# Reading substitutions in a minibinder against a DUF5615 protein

The starting design is a 64-residue minibinder of three helices, modelled against a DUF5615 domain-containing protein from an Actinomycetes bacterium. Every structure and outcome here is computed, and nothing rests on measured binding.

Target sequence: MIRLLLDEMLSGTIARQLRERGHDVRSIVESAGQAGCSDAEVLELATREERIVVTLNVADFVSLDRDWAAQGRMHNGIILVSSRRFPQNASFIGGLVTALDAAAASGALPGPGTTRFL

Starting design: MTLWERLPPSEREAARRVLAERIGFPEAEIEEAIEDFEDQAREKAPPSGAEAEFRRQIRKLISQ

Modelled complex:
Amino acid sequence: MIRLLLDEMLSGTIARQLRERGHDVRSIVESAGQAGCSDAEVLELATREERIVVTLNVADFVSLDRDWAAQGRMHNGIILVSSRRFPQNASFIGGLVTALDAAAASGALPGPGTTRFL
Amino acid sequence: MTLWERLPPSEREAARRVLAERIGFPEAEIEEAIEDFEDQAREKAPPSGAEAEFRRQIRKLISQ
């Protein structure tokens, strides 16, 4: 079981399918009143709830990771989803669900303060 | 020629160092991050502004 927060670019369907597989997954798009959250607010929410962020917005979250490290702040992990490895085609949702489920099973997830590509 | 290749060598070296040492990416992920930075710059900006956006991202990354 893993605890994730999917940013607003990722469909709530991904979160629901991961929950069906027994994981504790939330998404920004499923959260009331969270439309328009900044990436910084997403990272703060995920950290408060002890969740790993999952995001397509590689550049902004890498910059946030650097900013937090410079401030002595620690997040609960960031998973970066590469558009090259996970093209946003008809297989995107299923592919991402499968990959995150497999990462949970193998324990190949970032720890606190760590950012990694899926 | 990629937008990465248009950067001064000193900026490329500084960016790779931050990715390796501050972020902690293994070598393969450094290359993937650079490619994604370029792809995202091209998506966020009109074609005439993609290089400026990419430089902005890189300079933000390497600044204190």
């Amino acid at each position: 079981m893993i605890r994730l927060l999917l940013d607003e670019m990722l469909s709530g369907t991904i979160a629901r399918q991961l929950r069906e597989r027994g994981h504790d997954v939330r998404s920004i798009v499923e959260s009331a009143g969270q439309a328009g959250c900044s990436d910084a607010e997403v990272l703060e929410l995920a950290t408060r709830e002890e969740r790993i962020v999952v995001t397509l917005n590689v550049a902004d979250f890498v910059s946030l990771d650097r900013d937090w490290a410079a401030q002595g702040r620690m997040h609960n992990g960031i998973i970066l989803v590469s558009s090259r490895r996970f093209p946003q085609n008809a297989s995107f949702i299923g592919g991402l669900v499968t990959a995150l489920d497999a990462a949970a099973a193998s324990g190949a997830l970032p720890g606190p303060g760590t950012t990694r590509f899926l | 020629m990629t937008l990465w290749e248009r950067l001064p060598p000193s900026e490329r070296e500084a960016a790779r160092r931050v990715l390796a040492e501050r972020i902690g990416f293994p070598e393969a992920e450094i290359e993937e991050a650079i490619e994604d930075f370029e792809d995202q710059a091209r998506e966020k900006a009109p074609p005439s502004g993609a290089e400026a956006e990419f430089r902005r991202q890189i300079r933000k990354l390497i600044s204190q």

The binder's second helix and the loop before it supply most of the interface. Binder Phe25 lies against target Val62, Leu80, Thr115 and Phe117, while binder Phe37 covers target Val58, Ala59 and Val62. Around these largely nonpolar contacts, acidic binder side chains pair with target Arg84 and Arg85, and binder Lys44 pairs with target Asp60. The first and third helices both reach target Arg66.

Below, residues belong to the binder unless identified as the target's.

## F37Y

This substitution adds a hydroxyl to Phe37, the second-helix ring over target Val58, Ala59 and Val62. Computed binding is essentially unchanged, so the starting design remains the running best. Tyr37 keeps only the contact with target Ala59, suggesting that the site tolerates an aromatic ring with less packing.

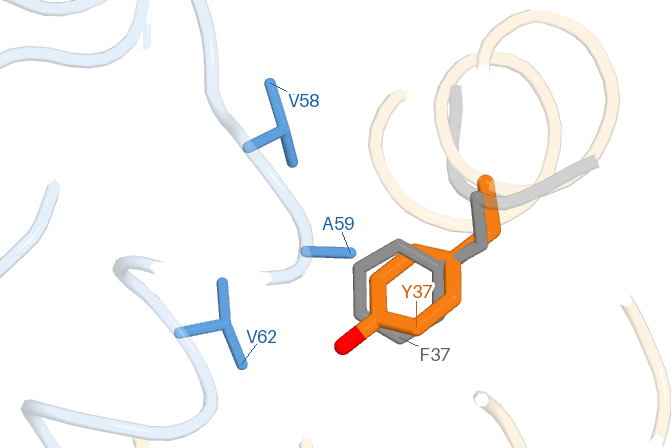
F37Y beside target Val58, Ala59 and Val62, with the old side chain gray, the new one orange and target residues blue. Dashes in these pictures mark polar contacts in a single prediction; the description keeps to bonds found in a majority of the models.

## E35P and F37L

In the second helix, Glu35 forms a salt bridge with target Arg84, and Phe37 reaches target Val62. Replacing both is predicted to diminish binding. Pro35 touches the arginine without pairing charges, and Leu37 falls short of the valine. Proline may also strain the helix, but the effects cannot be separated.

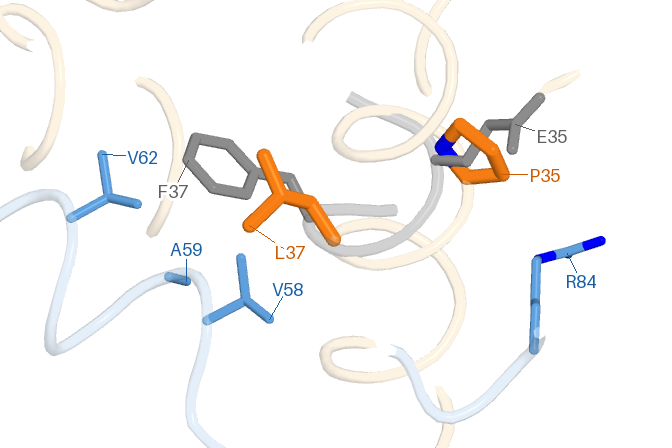
E35P and F37L with target Val58, Ala59, Val62 and Arg84.

## G24Y and I62D

Loop residue Gly24 hydrogen-bonds through its backbone to target Arg116, while Ile62 in the third helix grazes target Arg66. This variant is less likely to bind, by the model. It has no reliable placement, so contacts cannot explain the result. The loop may need glycine's flexibility, or aspartate may weaken the helix.

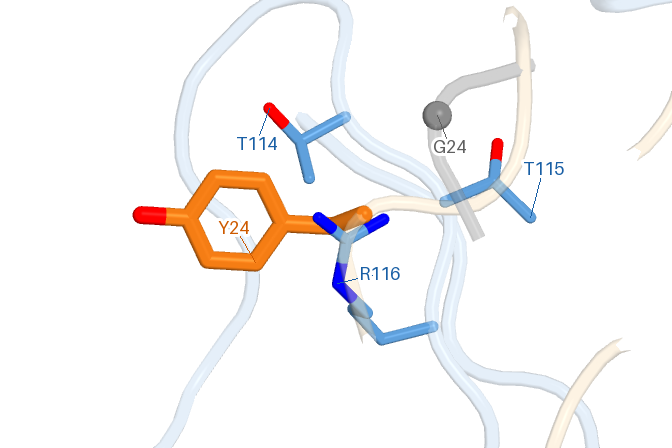
G24Y, overlaid on the earlier design's pose, near target Thr114, Thr115 and Arg116.

## V18F and F37L

Val18 in the first helix rests against target Arg66, and Phe37 covers the nonpolar patch around target Ala59. With both replaced, the modelled interface deteriorates. Phe18 now reaches target Val62, which Leu37 loses. Both leucine variants fare worse, hinting that position 37 prefers a ring, although neither tests leucine alone.

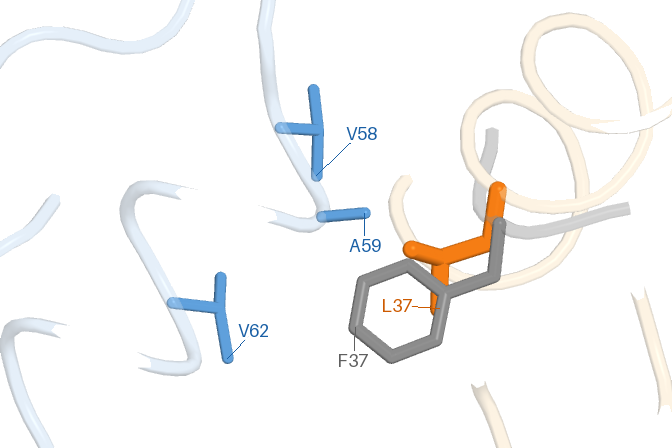
F37L next to target Val58, Ala59 and Val62.

## E29M, A33V and L61R

Glu29 and Ala33 in the second helix both touch target Phe117, and Glu29 hydrogen-bonds to its backbone. Leu61 in the third helix brushes target Val62 and Arg66. Computed binding goes down sharply, and no dependable pose emerges. A lost carboxylate, crowding by valine or a positive charge near target Arg66 could each contribute.

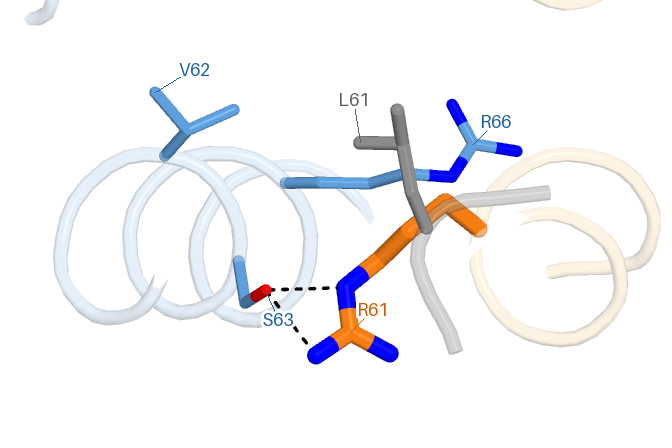
L61R with target Val62, Ser63 and Arg66.

## D39Y

Asp39 in the second helix pairs with target Arg84. Tyrosine here leaves predicted binding about where it was. The ring settles against target Ser83, to which Asp36 and Gln40 gain hydrogen bonds. These contacts may offset the lost salt bridge.

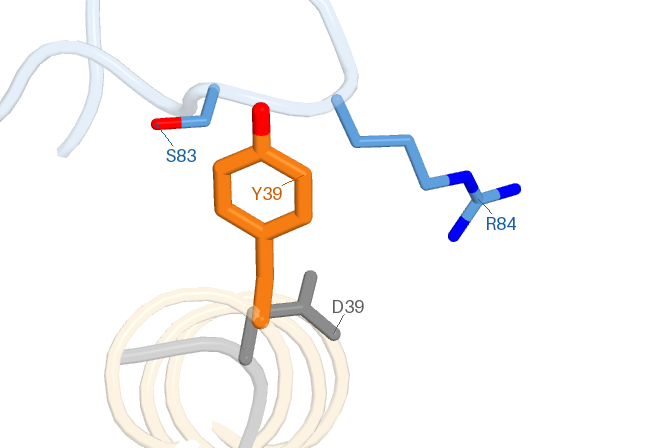
D39Y beside target Ser83 and Arg84.

## P26D and D39W

Pro26 in the loop lightly contacts target Arg116, and Asp39 bridges to target Arg84. The variant is about as likely to bind as the running best, by the model. Trp39 lies against target Ser83 and Arg84, while Asp26 finds no lasting partner. Target Arg116 trades its hydrogen bond with Gly24 for a salt bridge with Glu29, so gains and losses plausibly cancel.

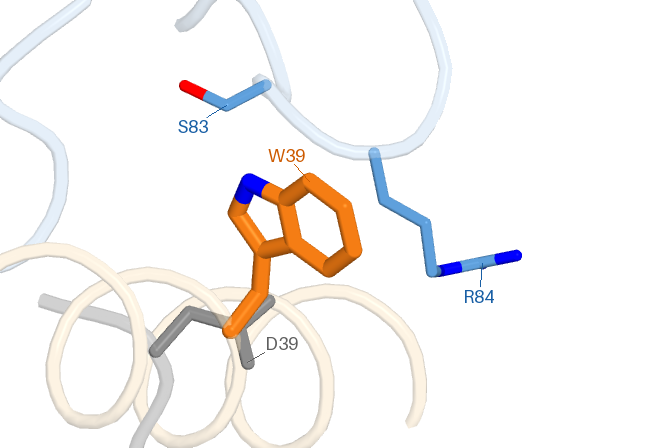
D39W alongside target Ser83 and Arg84.

## E35F and F37Y

Glu35 pairs with target Arg84, and Phe37 sits over target Val58, Ala59 and Val62. Together, these substitutions are predicted to stabilize the complex, and the variant becomes the running best.

Phe35 lies against target Arg84, and Tyr37 against target Val58 and Ala59. Asp36 gains hydrogen bonds to target Ser83, and Glu29 a salt bridge to target Arg116. Since F37Y alone is neutral, the gain appears to need E35F, alone or in combination. It could come from the ring meeting arginine or from the neighbouring adjustments.

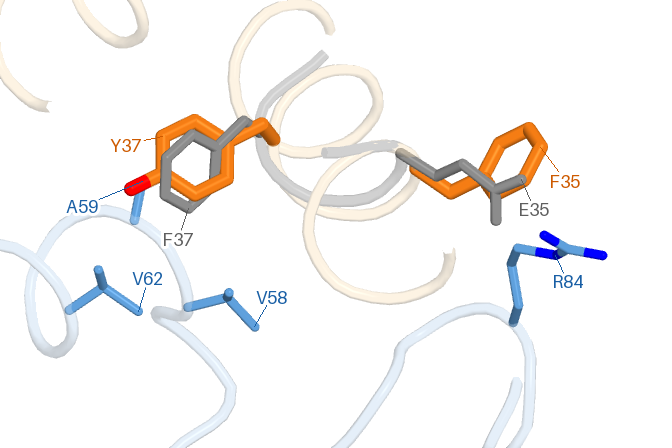
E35F and F37Y with target Val58, Ala59, Val62 and Arg84.

## E29K

Glu29 now pairs with target Arg116 and hydrogen-bonds to the backbone of target Phe117. Reversing its charge is predicted to diminish binding greatly. Lys29 still touches the phenylalanine but loses both polar interactions and sits near target Arg85. Repulsion probably adds to the cost of removing the carboxylate.

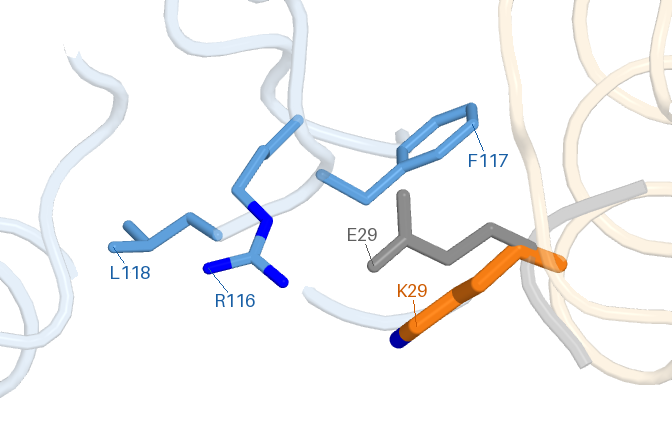
E29K near target Arg116, Phe117 and Leu118.

## F25S, Q40I and L61E

Phe25 nestles among target Val62, Leu80, Thr115 and Phe117. Gln40 in the second helix hydrogen-bonds to the backbone of target Ala59, and the backbone of Leu61 to target Arg66. The model makes this variant far less likely to bind and cannot place it with confidence. Losing the large nonpolar ring is a plausible cause, though the other substitutions may share the blame.

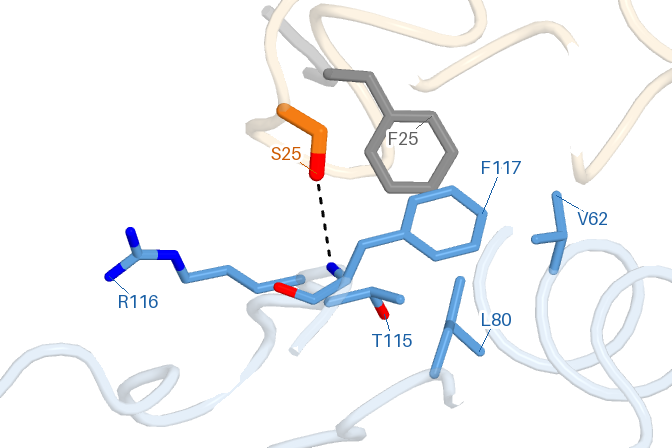
F25S among target Val62, Leu80, Thr115, Arg116 and Phe117.

## E29L

An uncharged side chain replaces Glu29, the partner of target Arg116 and Phe117. Computed binding goes down steeply, leaving no trustworthy pose. Read beside E29K, this suggests that avoiding repulsion is not enough: the site seems to favor glutamate's charge and polar character.

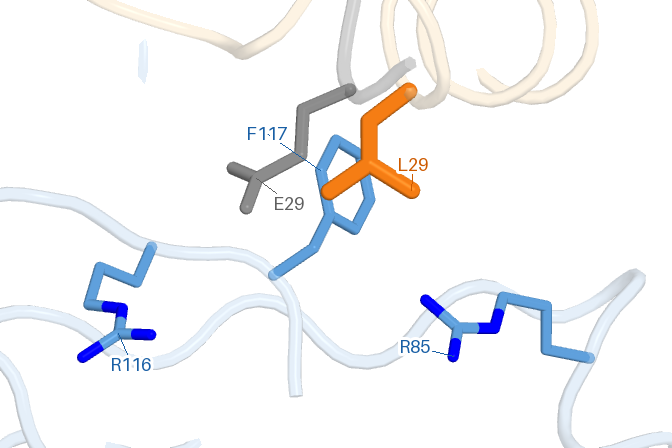
E29L with target Arg85, Arg116 and Phe117.

## D36A

Midway along the second helix, Asp36 touches target Val58 and hydrogen-bonds to target Ser82 and Ser83. With alanine, the modelled interface improves, and D36A joins the running best. Ala36 keeps only the valine contact. Burying a carboxylate means stripping away its water, which may cost more here than the hydrogen bonds repay. A methyl group avoids that cost.

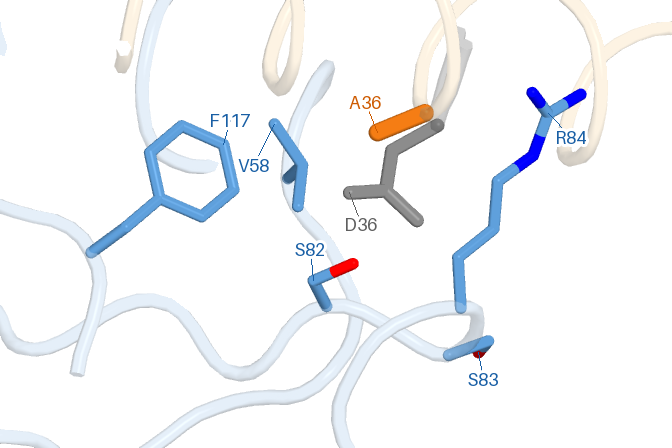
D36A amid target Val58, Ser82, Ser83, Arg84 and Phe117.

## P47A

Pro47 in the third helix has no persistent contact with the target. Changing it to alanine is predicted to destabilize the complex. Ala47 has no such contact either, so the interface offers no explanation. Proline may help set the binder's own shape.

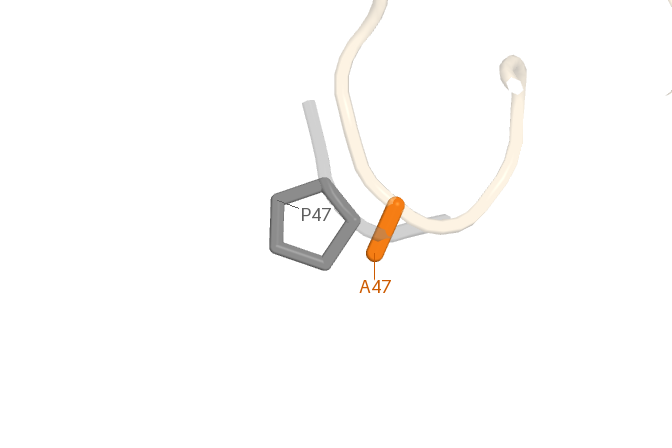
P47A, with no target residue close enough to draw.

## E32Q, Y37W and Q64L

Glu32 in the second helix hydrogen-bonds to target Ser82, and Tyr37 touches target Ala59. The terminal Gln64 hydrogen-bonds to target Ser63, Arg66 and Asp67. The modelled interface deteriorates severely. Trp37 reaches target Val62, but Gln32 loses its serine bond and Leu64 only skims target Arg66. The polar losses may outweigh the added packing.

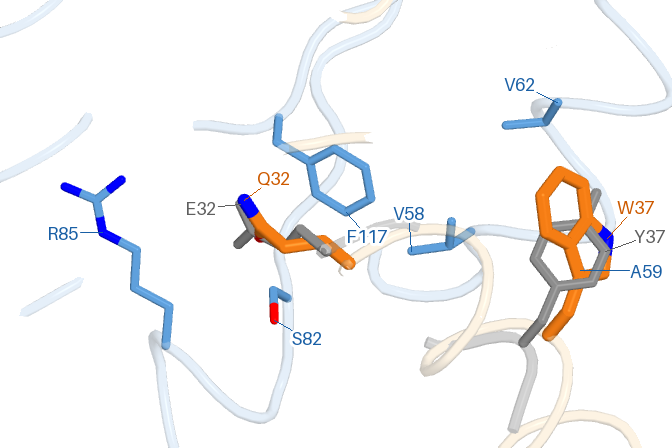
E32Q and Y37W with target Val58, Ala59, Val62, Ser82, Arg85 and Phe117.

## F35E, Y37I and Q64V

Phe35 rests on target Arg84 and Tyr37 on target Ala59, while Gln64 ties the binder's end to the target helix. This combination is much less likely to bind, by the model. Glu35 regains its salt bridge and Ile37 keeps the alanine contact, but Val64 makes none of glutamine's hydrogen bonds. Those bonds, or the ring at position 37, may be what is missing.

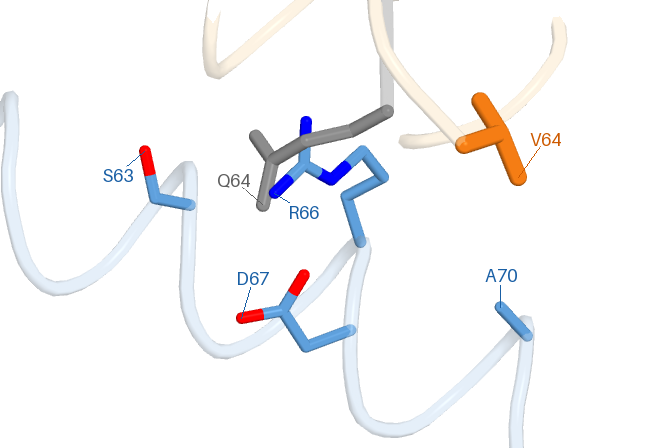
Q64V near target Ser63, Arg66, Asp67 and Ala70.

## Y37F and Q64Y

Tyr37, against target Ala59, loses its hydroxyl, and a ring replaces Gln64 beside target Ser63, Arg66 and Asp67. Computed binding goes down by a wide margin. Phe37 adds contact with target Val62. Tyr64 hydrogen-bonds to target Asp67 but no longer to target Ser63. All three variants lacking Gln64 suffer badly, which implicates it, although each also alters position 37.

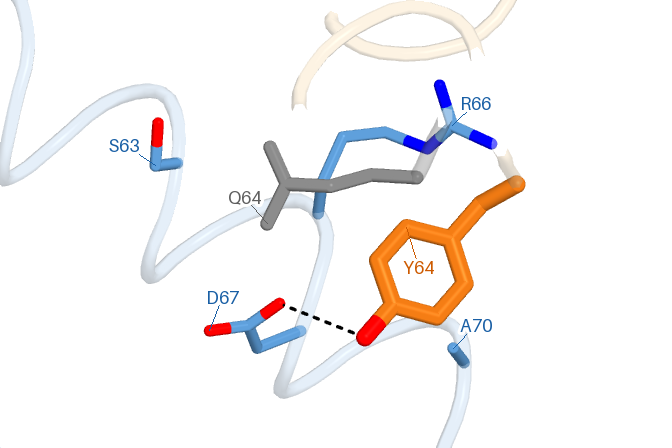
Q64Y beside target Ser63, Arg66, Asp67 and Ala70.

## E29K and A36K

Lysines replace Glu29, which pairs with target Arg116, and Ala36, which touches target Val58. The pair is predicted to destabilize the complex strongly, and its pose is uncertain. E29K is already very damaging alone, so any further cost of a long, charged side chain at position 36 remains an inference.

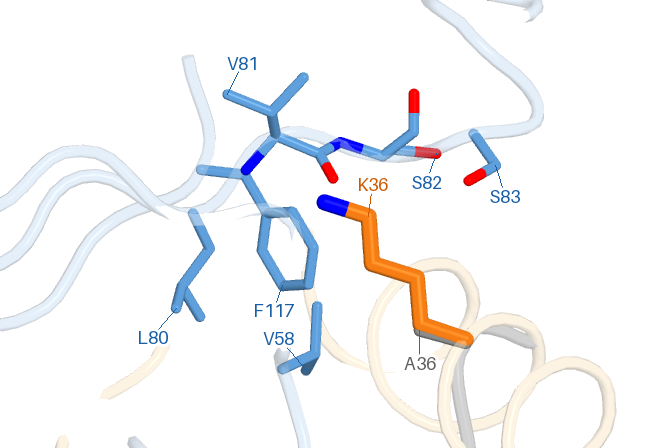
A36K, overlaid on the earlier design's pose, near target Val58, Leu80, Val81, Ser82, Ser83 and Phe117.

## I23V, P26D and F35E

Ile23 in the first helix contacts target Val62, Asp65 and Arg66. Pro26 lies against target Arg116, and Phe35 against target Arg84. These substitutions are predicted to boost binding, and all are carried forward.

Val23 keeps only target Arg66, Asp26 has no stable partner, and Glu35 restores the salt bridge to target Arg84. Elsewhere, Tyr37 gains packing with target Val62 and a hydrogen bond to target Ser63, and Glu32 bonds to the backbone of target Ser83, while Glu29 loses its bond to the target backbone. A small resettling of the binder may explain the gain, but no single substitution can be credited.

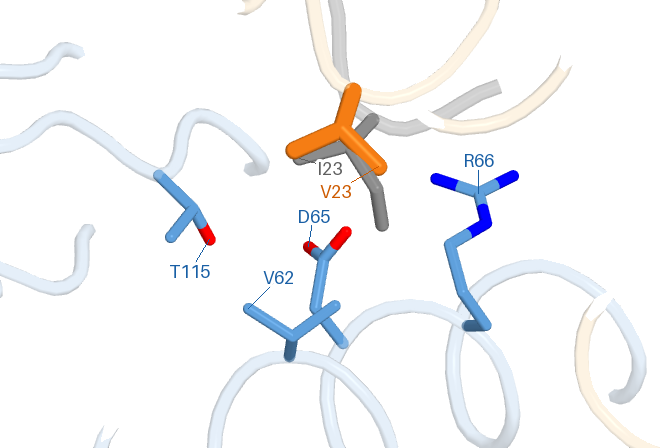
I23V with target Val62, Asp65, Arg66 and Thr115.

## The design with I23V, P26D, D36A and F37Y

This last variant is the overall best and is far more likely to bind than the starting design, by the model. Its interface is predicted with confidence, and position 35 is back to its original glutamate.

Final design: MTLWERLPPSEREAARRVLAERVGFDEAEIEEAIEAYEDQAREKAPPSGAEAEFRRQIRKLISQ

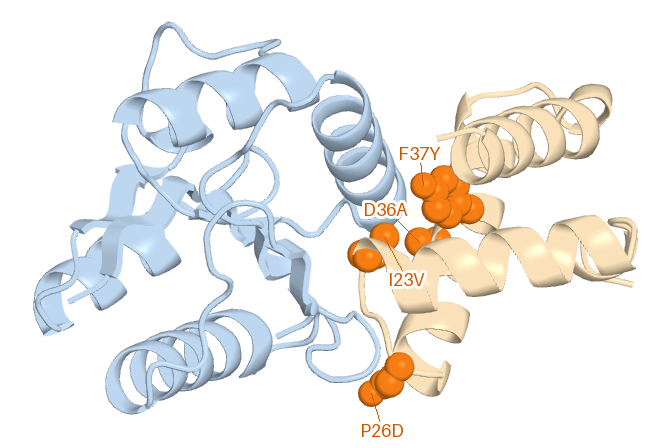
The whole final complex, with the target pale blue, the binder pale orange and side chains that differ from the start as orange spheres.

## What this target wants from a binder

The predictions favor a nonpolar centre, with Phe25 against target Val62, Leu80 and Phe117, a small Ala36 against target Val58, and an aromatic Tyr37 over target Ala59 and Val62.

Around that centre, they favor acidic side chains at positions 29 and 32, near the target's arginines and its Ser82. Position 35 can meet target Arg84 with glutamate or phenylalanine, depending on context, and position 39 tolerates large rings. Gln40 and Lys44 supply polar partners for target Asp60, as Lys60 and Gln64 do for target Asp67.

Single substitutions give the firmest predicted guidance: keep Glu29 and Pro47, and prefer alanine to aspartate at position 36. Combined substitutions argue more tentatively against shrinking Phe25, replacing Gly24 or Gln64, charging position 61, or placing proline at 35 or an aliphatic side chain at 37.